Side-chain swaps in a nanobody directed at a helix-turn-helix protein

A lone histidine, the only one in the target sequence, stood at the end of a helix with an acidic residue on either side. The target was a helix-turn-helix protein, or possibly one domain of it, and the binder was a nanobody. All structures and binding effects described here were computed, and experiments might show otherwise.

Target sequence: MTSKELIKTLMTEHDITNAEMAKTLGITQAALWDRLNPKKSDNTTVAKLGDMLSVMGYKIMVVPDETPIPEGGYEVGQTDMVG

Starting nanobody: QVQLVESGGALVQPGGSLRLSCAASGFTGSPHAWRWYRQAPGKEREWVAAILKSGSKKTYEDSVKGRFTISRDDARNTVYLQMNSLKPEDTAVYYCAANGLSRDPETGELRLKMHWGQGTQVTVSS

Predicted structure:
């Protein structure tokens, strides 16, 4: 699952609109739409991803590769992270 | 089972104030975030305010900013909406919503989910 796919999935699951997310992040809805555009290269920074996840109650963790996915957690695809 | 119960809705005059409350039960711990929404007759439900656990960030829809204040009391699992300088256009059913951890009754897994109350009526009229 890409970072953009995860954010869109969680926003739908939690009934978070683009308007609320943008207001919470202090950006315009147009900027949010651009950030989530699936047709563009995914260059989302860890900080930006973390900000969006925190609106919905999630955090990013770095764990050893063999660590099981925690209860209620998600794994994000490597191509979505700028490292 | 998660339950949210709103209270405090009333009839008030323009310029008046109300304090809404919403108490939750059934979450594992305190909810991560609380939100207030409202729905006026014949209109779609709209987001009003949110308060997040992390950083205690509060956000408001533009038409209520400066007049409404959201706050939370985690010890009581309760969110509040202080509404000042009320206007006729604030007339609506107000809903609280909270997302927090609860156990899935079929799998037993902890899941973060949004839950909704039944609503409380606020009427602003002279």

Residues were numbered sequentially along each chain, without an antibody numbering scheme. In the starting complex, the nanobody's CDR3 loop placed Met114 against the target's His14 and Leu112 against its Gly57 and Tyr58. From CDR1, His32 hydrogen-bonded to the target backbone and Arg35 formed a salt bridge with the target's Glu20, while CDR2 and the framework met the helix carrying the target's Lys23 and Thr24. Each variant was built from the best design so far, called the template, and compared with it.

With Lys57Glu + Lys113Arg, the binder was predicted to hold the target less firmly. Lys57 in CDR2 had rested on the target's Thr24 and hydrogen-bonded to its backbone, whereas Lys113 in CDR3 only grazed the target's His14. The variant could not be placed reliably. Losing the lysine's contacts with Thr24 was a plausible cause, although the swaps were not separated.

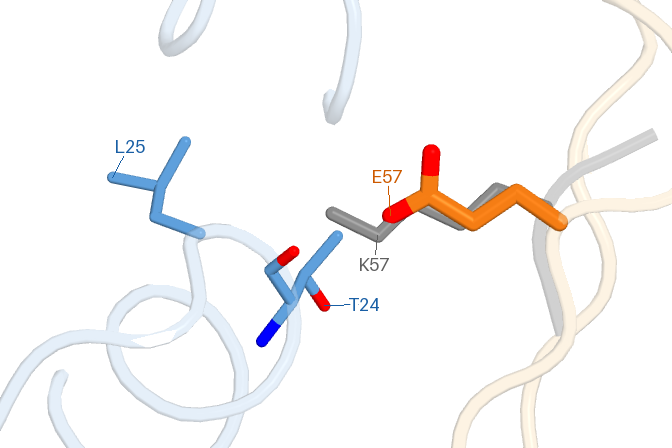
Lys57Glu overlaid on the template's pose near target Thr24 and Leu25, with the old side chain gray, the new one orange and target residues blue. Each close-up shows one of several predicted models, with close polar atoms joined by dashes; the text counts only contacts that most of the models share.

The computed effect of Leu52Ile + Leu110Pro was unfavorable for binding. Leu52 in CDR2 had lightly touched the target's Ser54 and Val55, and Leu110 in CDR3 had lain against the target's Glu71, bonding to it through the main chain. No dependable pose emerged. Isoleucine branches closer to the backbone and proline lacks an amide hydrogen, so either swap might have interfered.

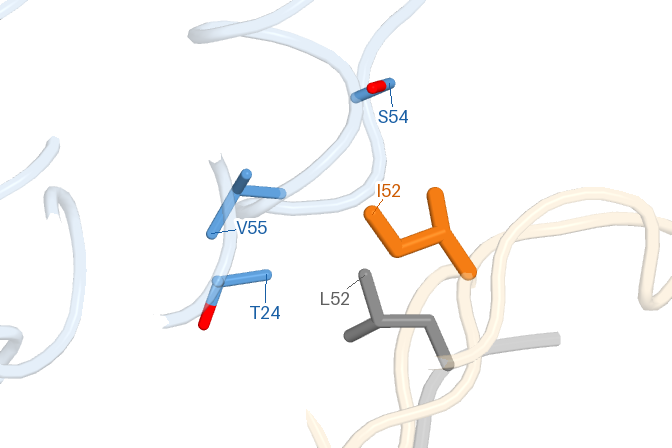
Leu52Ile beside target Thr24, Ser54 and Val55.

For Lys113Arg + Met114Asn, predicted binding improved greatly, and this variant became the template. Arg113, like the lysine, only brushed the target's His14. Asn114 kept the methionine's packing on His14 and added hydrogen bonds to that residue's backbone and to the target's Asp15. Elsewhere, the binder's Asn99 gained a hydrogen bond to His14, and its Trp47 and Glu109 settled against the target's Thr17 and Glu71, respectively. A short amide seemed well suited to this polar helix end, but the gain belonged to the pair of swaps.

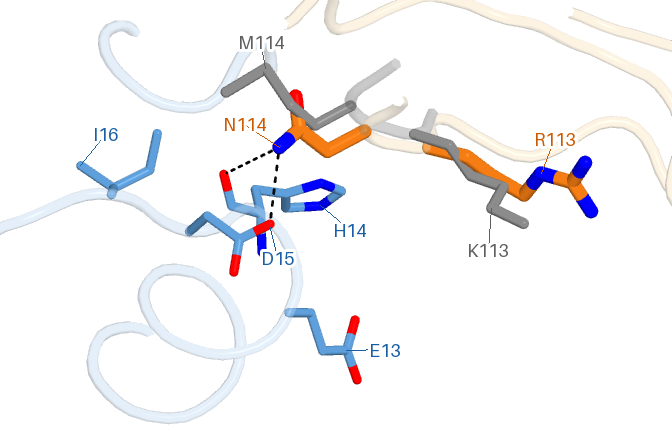
Lys113Arg + Met114Asn with target Glu13, His14, Asp15 and Ile16.

The affinity of the Asn99Gln variant was estimated to be far lower than that of the template. Asn99 in CDR3 had hydrogen-bonded to the target's His14, and with glutamine the complex had no trustworthy arrangement. Since the amide was retained and the side chain merely lengthened, reach appeared to matter here.

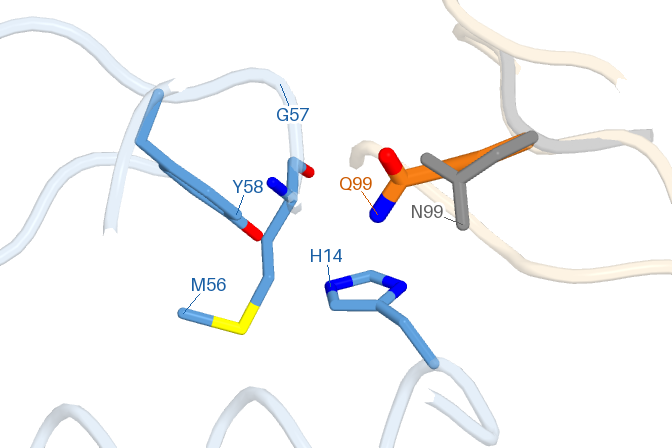
Asn99Gln overlaid on the template's pose near target His14, Met56, Gly57 and Tyr58.

Swapping in Asn114Tyr was expected to leave a much weaker binder. The asparagine had bonded to the target's Asp15 and the backbone of His14, while the tyrosine's contacts could not be established. Its large ring was probably unable to put a polar group where the compact amide had been.

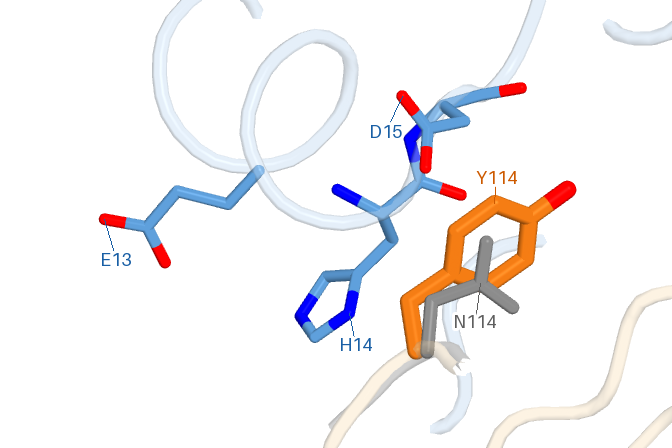
Asn114Tyr overlaid on the template's pose near target Glu13, His14 and Asp15.

With Arg35Met + Asn114Thr, the modelled binder held the target far less firmly. Arg35 had lain against the target's Ile16, paired with Glu20 and bonded to the backbone of Val55. Methionine offered neither the charge nor the hydrogen-bond donors, and threonine might have fallen short of the target's Asp15. Without a reliable pose or separate swaps, the loss could not be apportioned.

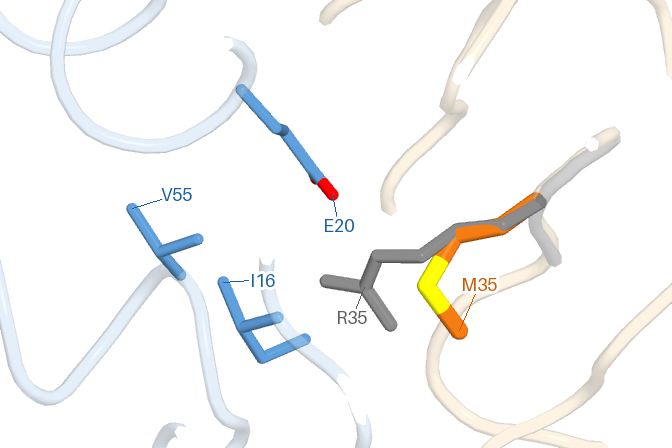
Arg35Met overlaid on the template's pose near target Ile16, Glu20 and Val55.

Asn99Asp + Glu109Arg had a strongly unfavorable effect on predicted binding. These CDR3 positions had contacted the target's His14 and Glu71, respectively, and their new placement was uncertain. Arginine might in principle have complemented Glu71, but aspartate exchanged the donor group at binder position 99 for a negative charge, which may have cost more.

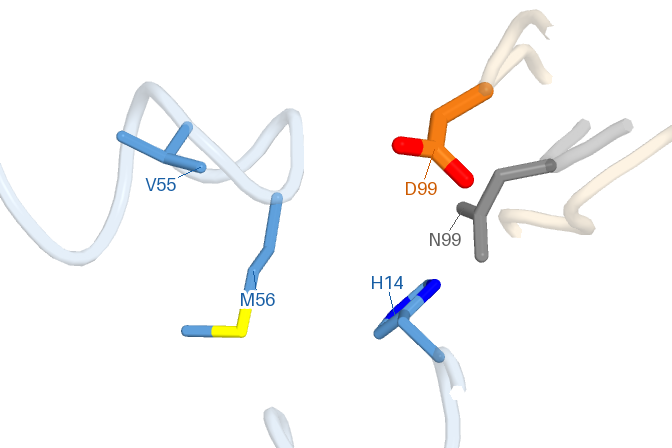
Asn99Asp beside target His14, Val55 and Met56.

For Thr59Asp, computed binding deteriorated sharply. Thr59 in CDR2 had nestled against the target's Lys23 and Thr24, and the variant yielded no convincing complex. Despite the nearby lysine, aspartate may have suffered from lacking threonine's methyl group or from approaching the target's Glu20.

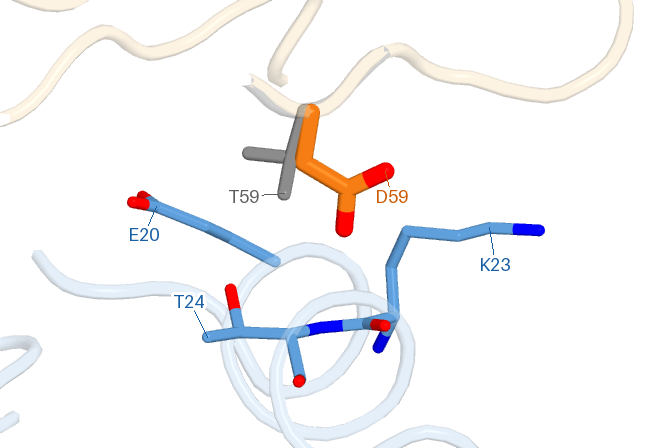
Thr59Asp overlaid on the template's pose near target Glu20, Lys23 and Thr24.

The estimated affinity of Arg113Asp fell far below the template's. Arg113 had made only glancing contact with the target's His14, and the variant's pose was unresolved, so direct contacts did not explain the loss. Repulsion from the target's Glu13 and Asp15, or a change in the shape of CDR3, remained possible.

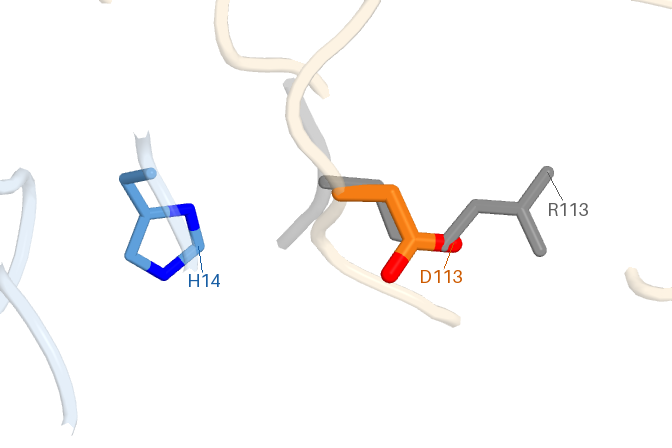
Arg113Asp overlaid on the template's pose near target His14.

Introducing Leu112Ser + Asn114Leu left a far weaker binder in the prediction. Leu112 had covered the target's His14, Gly57 and Tyr58, while Asn114 had bonded to His14 and Asp15. No pose could be assigned with confidence. The pair removed nonpolar bulk from a packing position and put it at a hydrogen-bonding one, and either mismatch could have contributed.

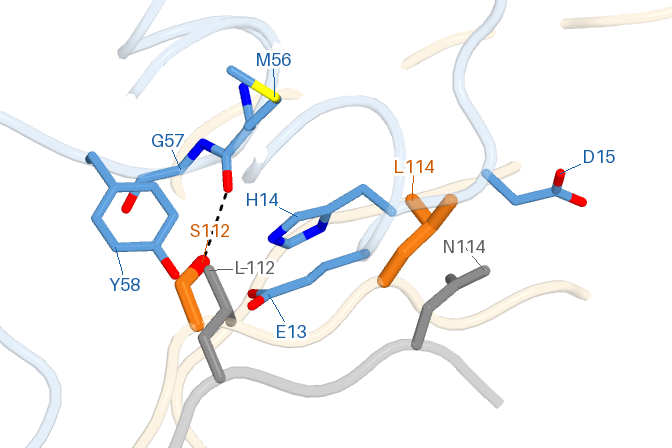
Leu112Ser + Asn114Leu with target Glu13 to Asp15 and Met56 to Tyr58.

With His32Trp + Asn114Ser, the binder was expected to grip the target less firmly. Trp32 still lay on the target's Gly57 but lacked the histidine's hydrogen bonds to the backbone of Ser54 and Gly57. Ser114 likewise stayed against the target's His14 without the asparagine's bonds, and the binder's Leu112 lost contact with His14. A new bond from the binder's Trp47 to the target's Glu20 apparently did not compensate.

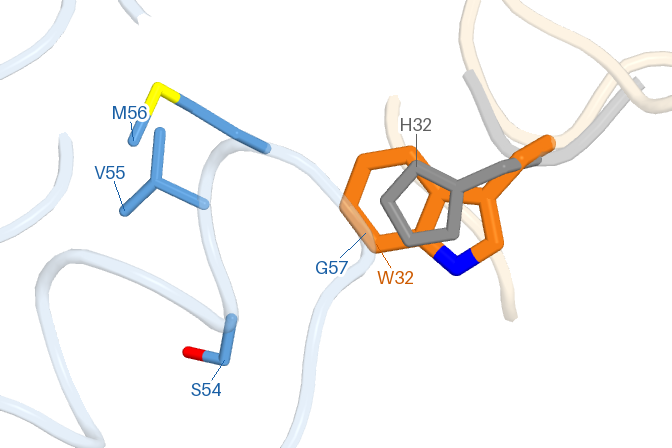
His32Trp beside target Ser54, Val55, Met56 and Gly57.

The modelled effect of Asn99Lys was highly unfavorable for binding. The swap removed the amide that had bonded to the target's His14, and the variant found no well-defined position on the target. As with glutamine, a longer side chain probably fitted this spot poorly.

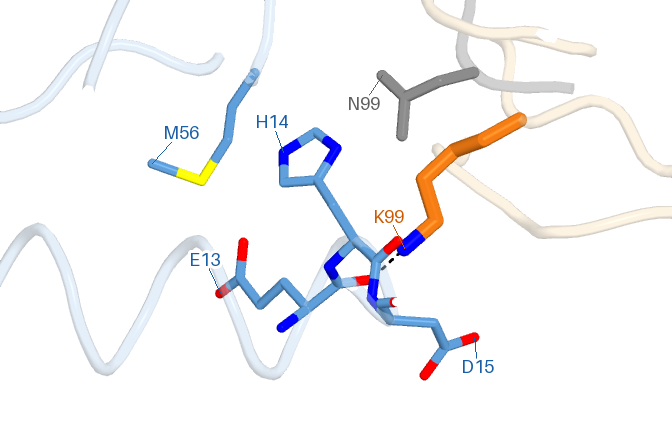
Asn99Lys with target Glu13, His14, Asp15 and Met56.

For Leu110Pro, predicted binding persisted about unchanged, and the template was kept. Proline gave up the main-chain hydrogen bond to the target's Glu71 and made no lasting contact, but the binder's Arg111 now lay against Glu71 in a salt bridge, perhaps offsetting the loss. This cast suspicion on Leu52Ile in the earlier pair, although the template had since changed.

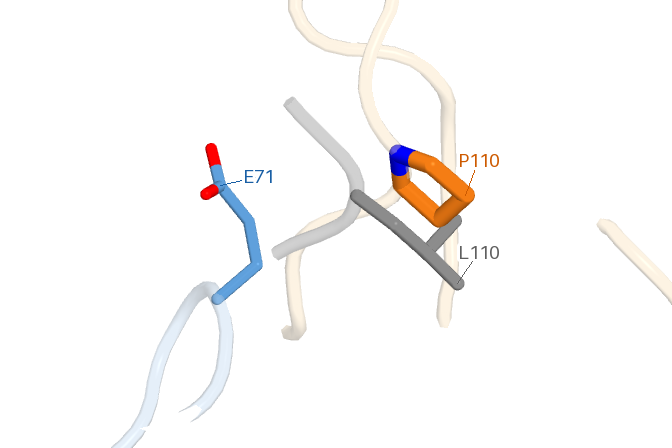
Leu110Pro beside target Glu71.

The affinity of Leu112Phe was estimated to be higher than that of the template, and the swap was carried forward. Phenylalanine met the same target residues as leucine, namely His14, Gly57 and Tyr58. The binder's Asn99 regained a bond to the backbone of the target's Met56, present in the starting design, while its Leu110 lost the bond to Glu71. A broad, flat ring plausibly fitted better over a glycine with aromatic neighbors.

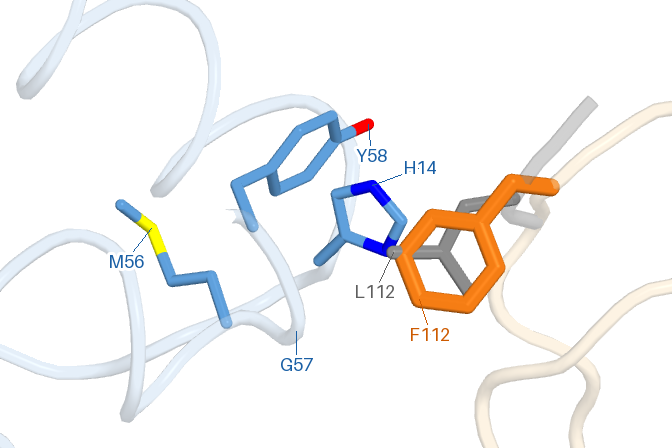
Leu112Phe with target His14, Met56, Gly57 and Tyr58.

Swapping in Phe112Tyr + Arg113His was predicted to leave a weaker binder. Tyr112 kept the ring's contacts and hydrogen-bonded to the backbone of the target's Met56, but the binder's Asn99 lost its own bond there. His113 still only skimmed the target's His14 and would carry little of the arginine's charge. Either the exchange of bonding partners or the reduced charge could have been responsible.

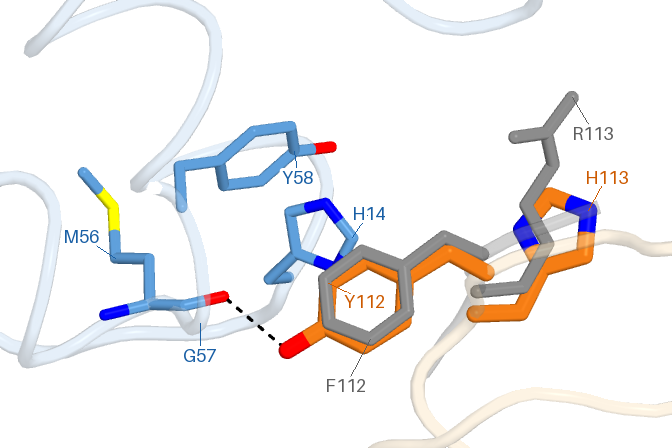
Phe112Tyr + Arg113His with target His14, Met56, Gly57 and Tyr58.

With Asn114Lys, the binder held the target much less firmly in the model. Lysine preserved the bond to the backbone of the target's His14 and lay along His14 and Asp15, yet made no hydrogen bond to Asp15 despite its opposite charge. The binder's His32 and Asn99 also lost their bonds to the target backbone at Gly57 and Met56, respectively, suggesting that the longer side chain had disturbed the wider fit.

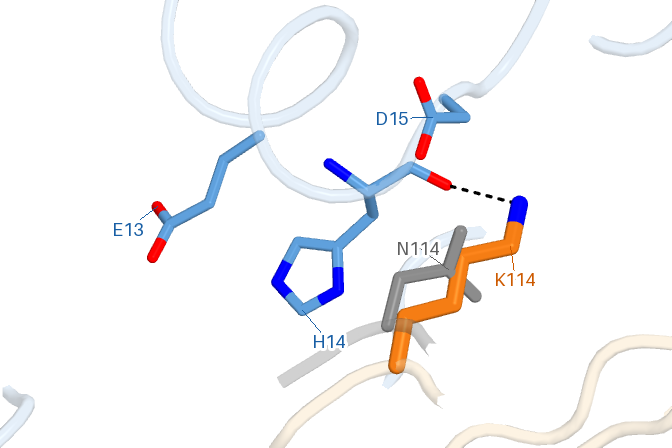
Asn114Lys beside target Glu13, His14 and Asp15.

Pro31Ile + Phe112Asn was computed to be unfavorable for binding. Position 31 in CDR1 had no persistent target contact before or after. Asn112 touched the target's His14 and Tyr58 but no longer Gly57, and it bonded to the Met56 backbone in place of the binder's Asn99. Near the target's Glu71, the binder's Leu110 recovered its bond and its Glu109 no longer sat close. Loss of the ring seemed the likelier cause, though an effect of replacing the proline on loop shape was not excluded.

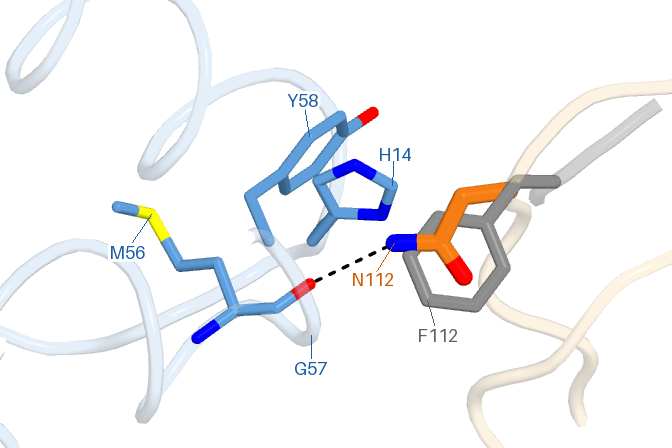
Phe112Asn with target His14, Met56, Gly57 and Tyr58.

For Phe112Tyr + Asn114Thr, modelled binding deteriorated severely. Tyr112 added packing and a backbone hydrogen bond at the target's Met56. Thr114 touched and bonded to the target's His14 but lacked the asparagine's bonds to its backbone and to Asp15. The loss exceeded that of the other tyrosine variant, which pointed toward binder position 114 without isolating it.

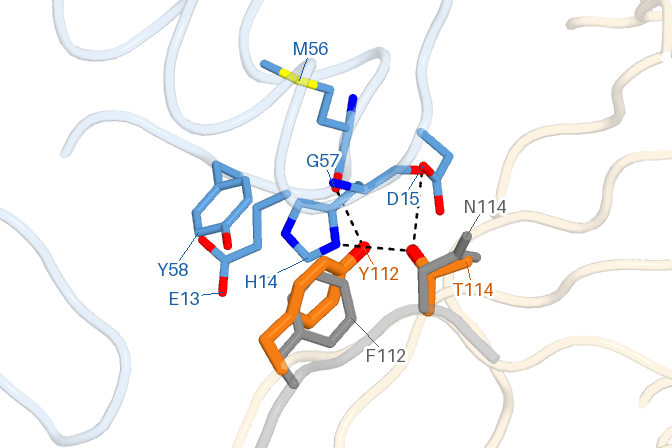
Phe112Tyr + Asn114Thr with target Glu13 to Asp15 and Met56 to Tyr58.

The His32Val variant's affinity was estimated to be lower than the template's. Valine scarcely reached the target's Gly57 and could not reproduce the histidine's bonds to the backbone of Ser54 and Gly57. The binder's Thr59 also parted from the target's Lys23. Together with the tryptophan variant, this suggested that position 32 depended on well-placed hydrogen bonds.

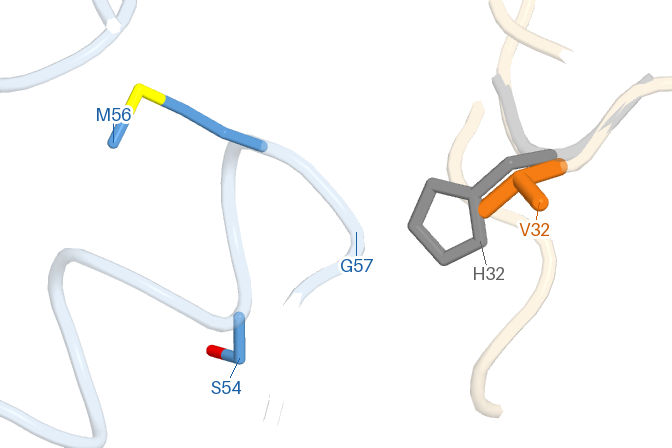
His32Val beside target Ser54, Met56 and Gly57.

The best design overall carried Leu112Phe + Lys113Arg + Met114Asn, all in CDR3. It was predicted to bind far better than the starting nanobody, with moderate confidence in the modelled interface.

Final nanobody: QVQLVESGGALVQPGGSLRLSCAASGFTGSPHAWRWYRQAPGKEREWVAAILKSGSKKTYEDSVKGRFTISRDDARNTVYLQMNSLKPEDTAVYYCAANGLSRDPETGELRFRNHWGQGTQVTVSS

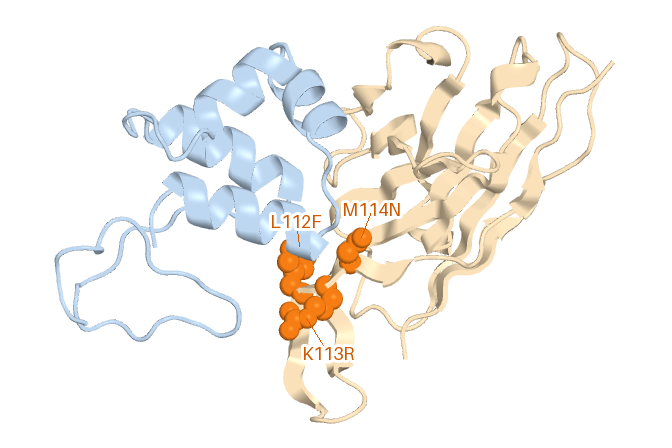
The final complex, with the target pale blue, the binder pale orange and the side chains that differ from the start as orange spheres.

Taken together, the predictions favored a binder that surrounded the target's His14 with short amides and an aromatic ring. Asparagine at binder position 114 bonded to the target's His14 backbone and Asp15, asparagine at 99 linked His14 with the Met56 backbone, and phenylalanine at 112 covered His14, Gly57 and Tyr58. Histidine at 32 supplied hydrogen bonds to the target backbone, and threonine at 59 packed against the target's Lys23 and Thr24. The binder's Arg35 and Asp62 paired with the target's Glu20 and Lys23, its Trp47 lay along the same helix, and its Tyr37 and Trp116 bonded to the target's Asp15, although none of these was tested alone.

The predictions disfavored longer or bulkier side chains at binder positions 99 and 114, aspartate at 59 or 113, and the loss of hydrogen bonding at 32. Polar replacements at 112 also fared poorly, though always alongside another swap, whereas position 110 tolerated proline. Neither an opposite charge nearby nor a new hydrogen bond was sufficient to raise predicted affinity when it came at the expense of contacts already in place.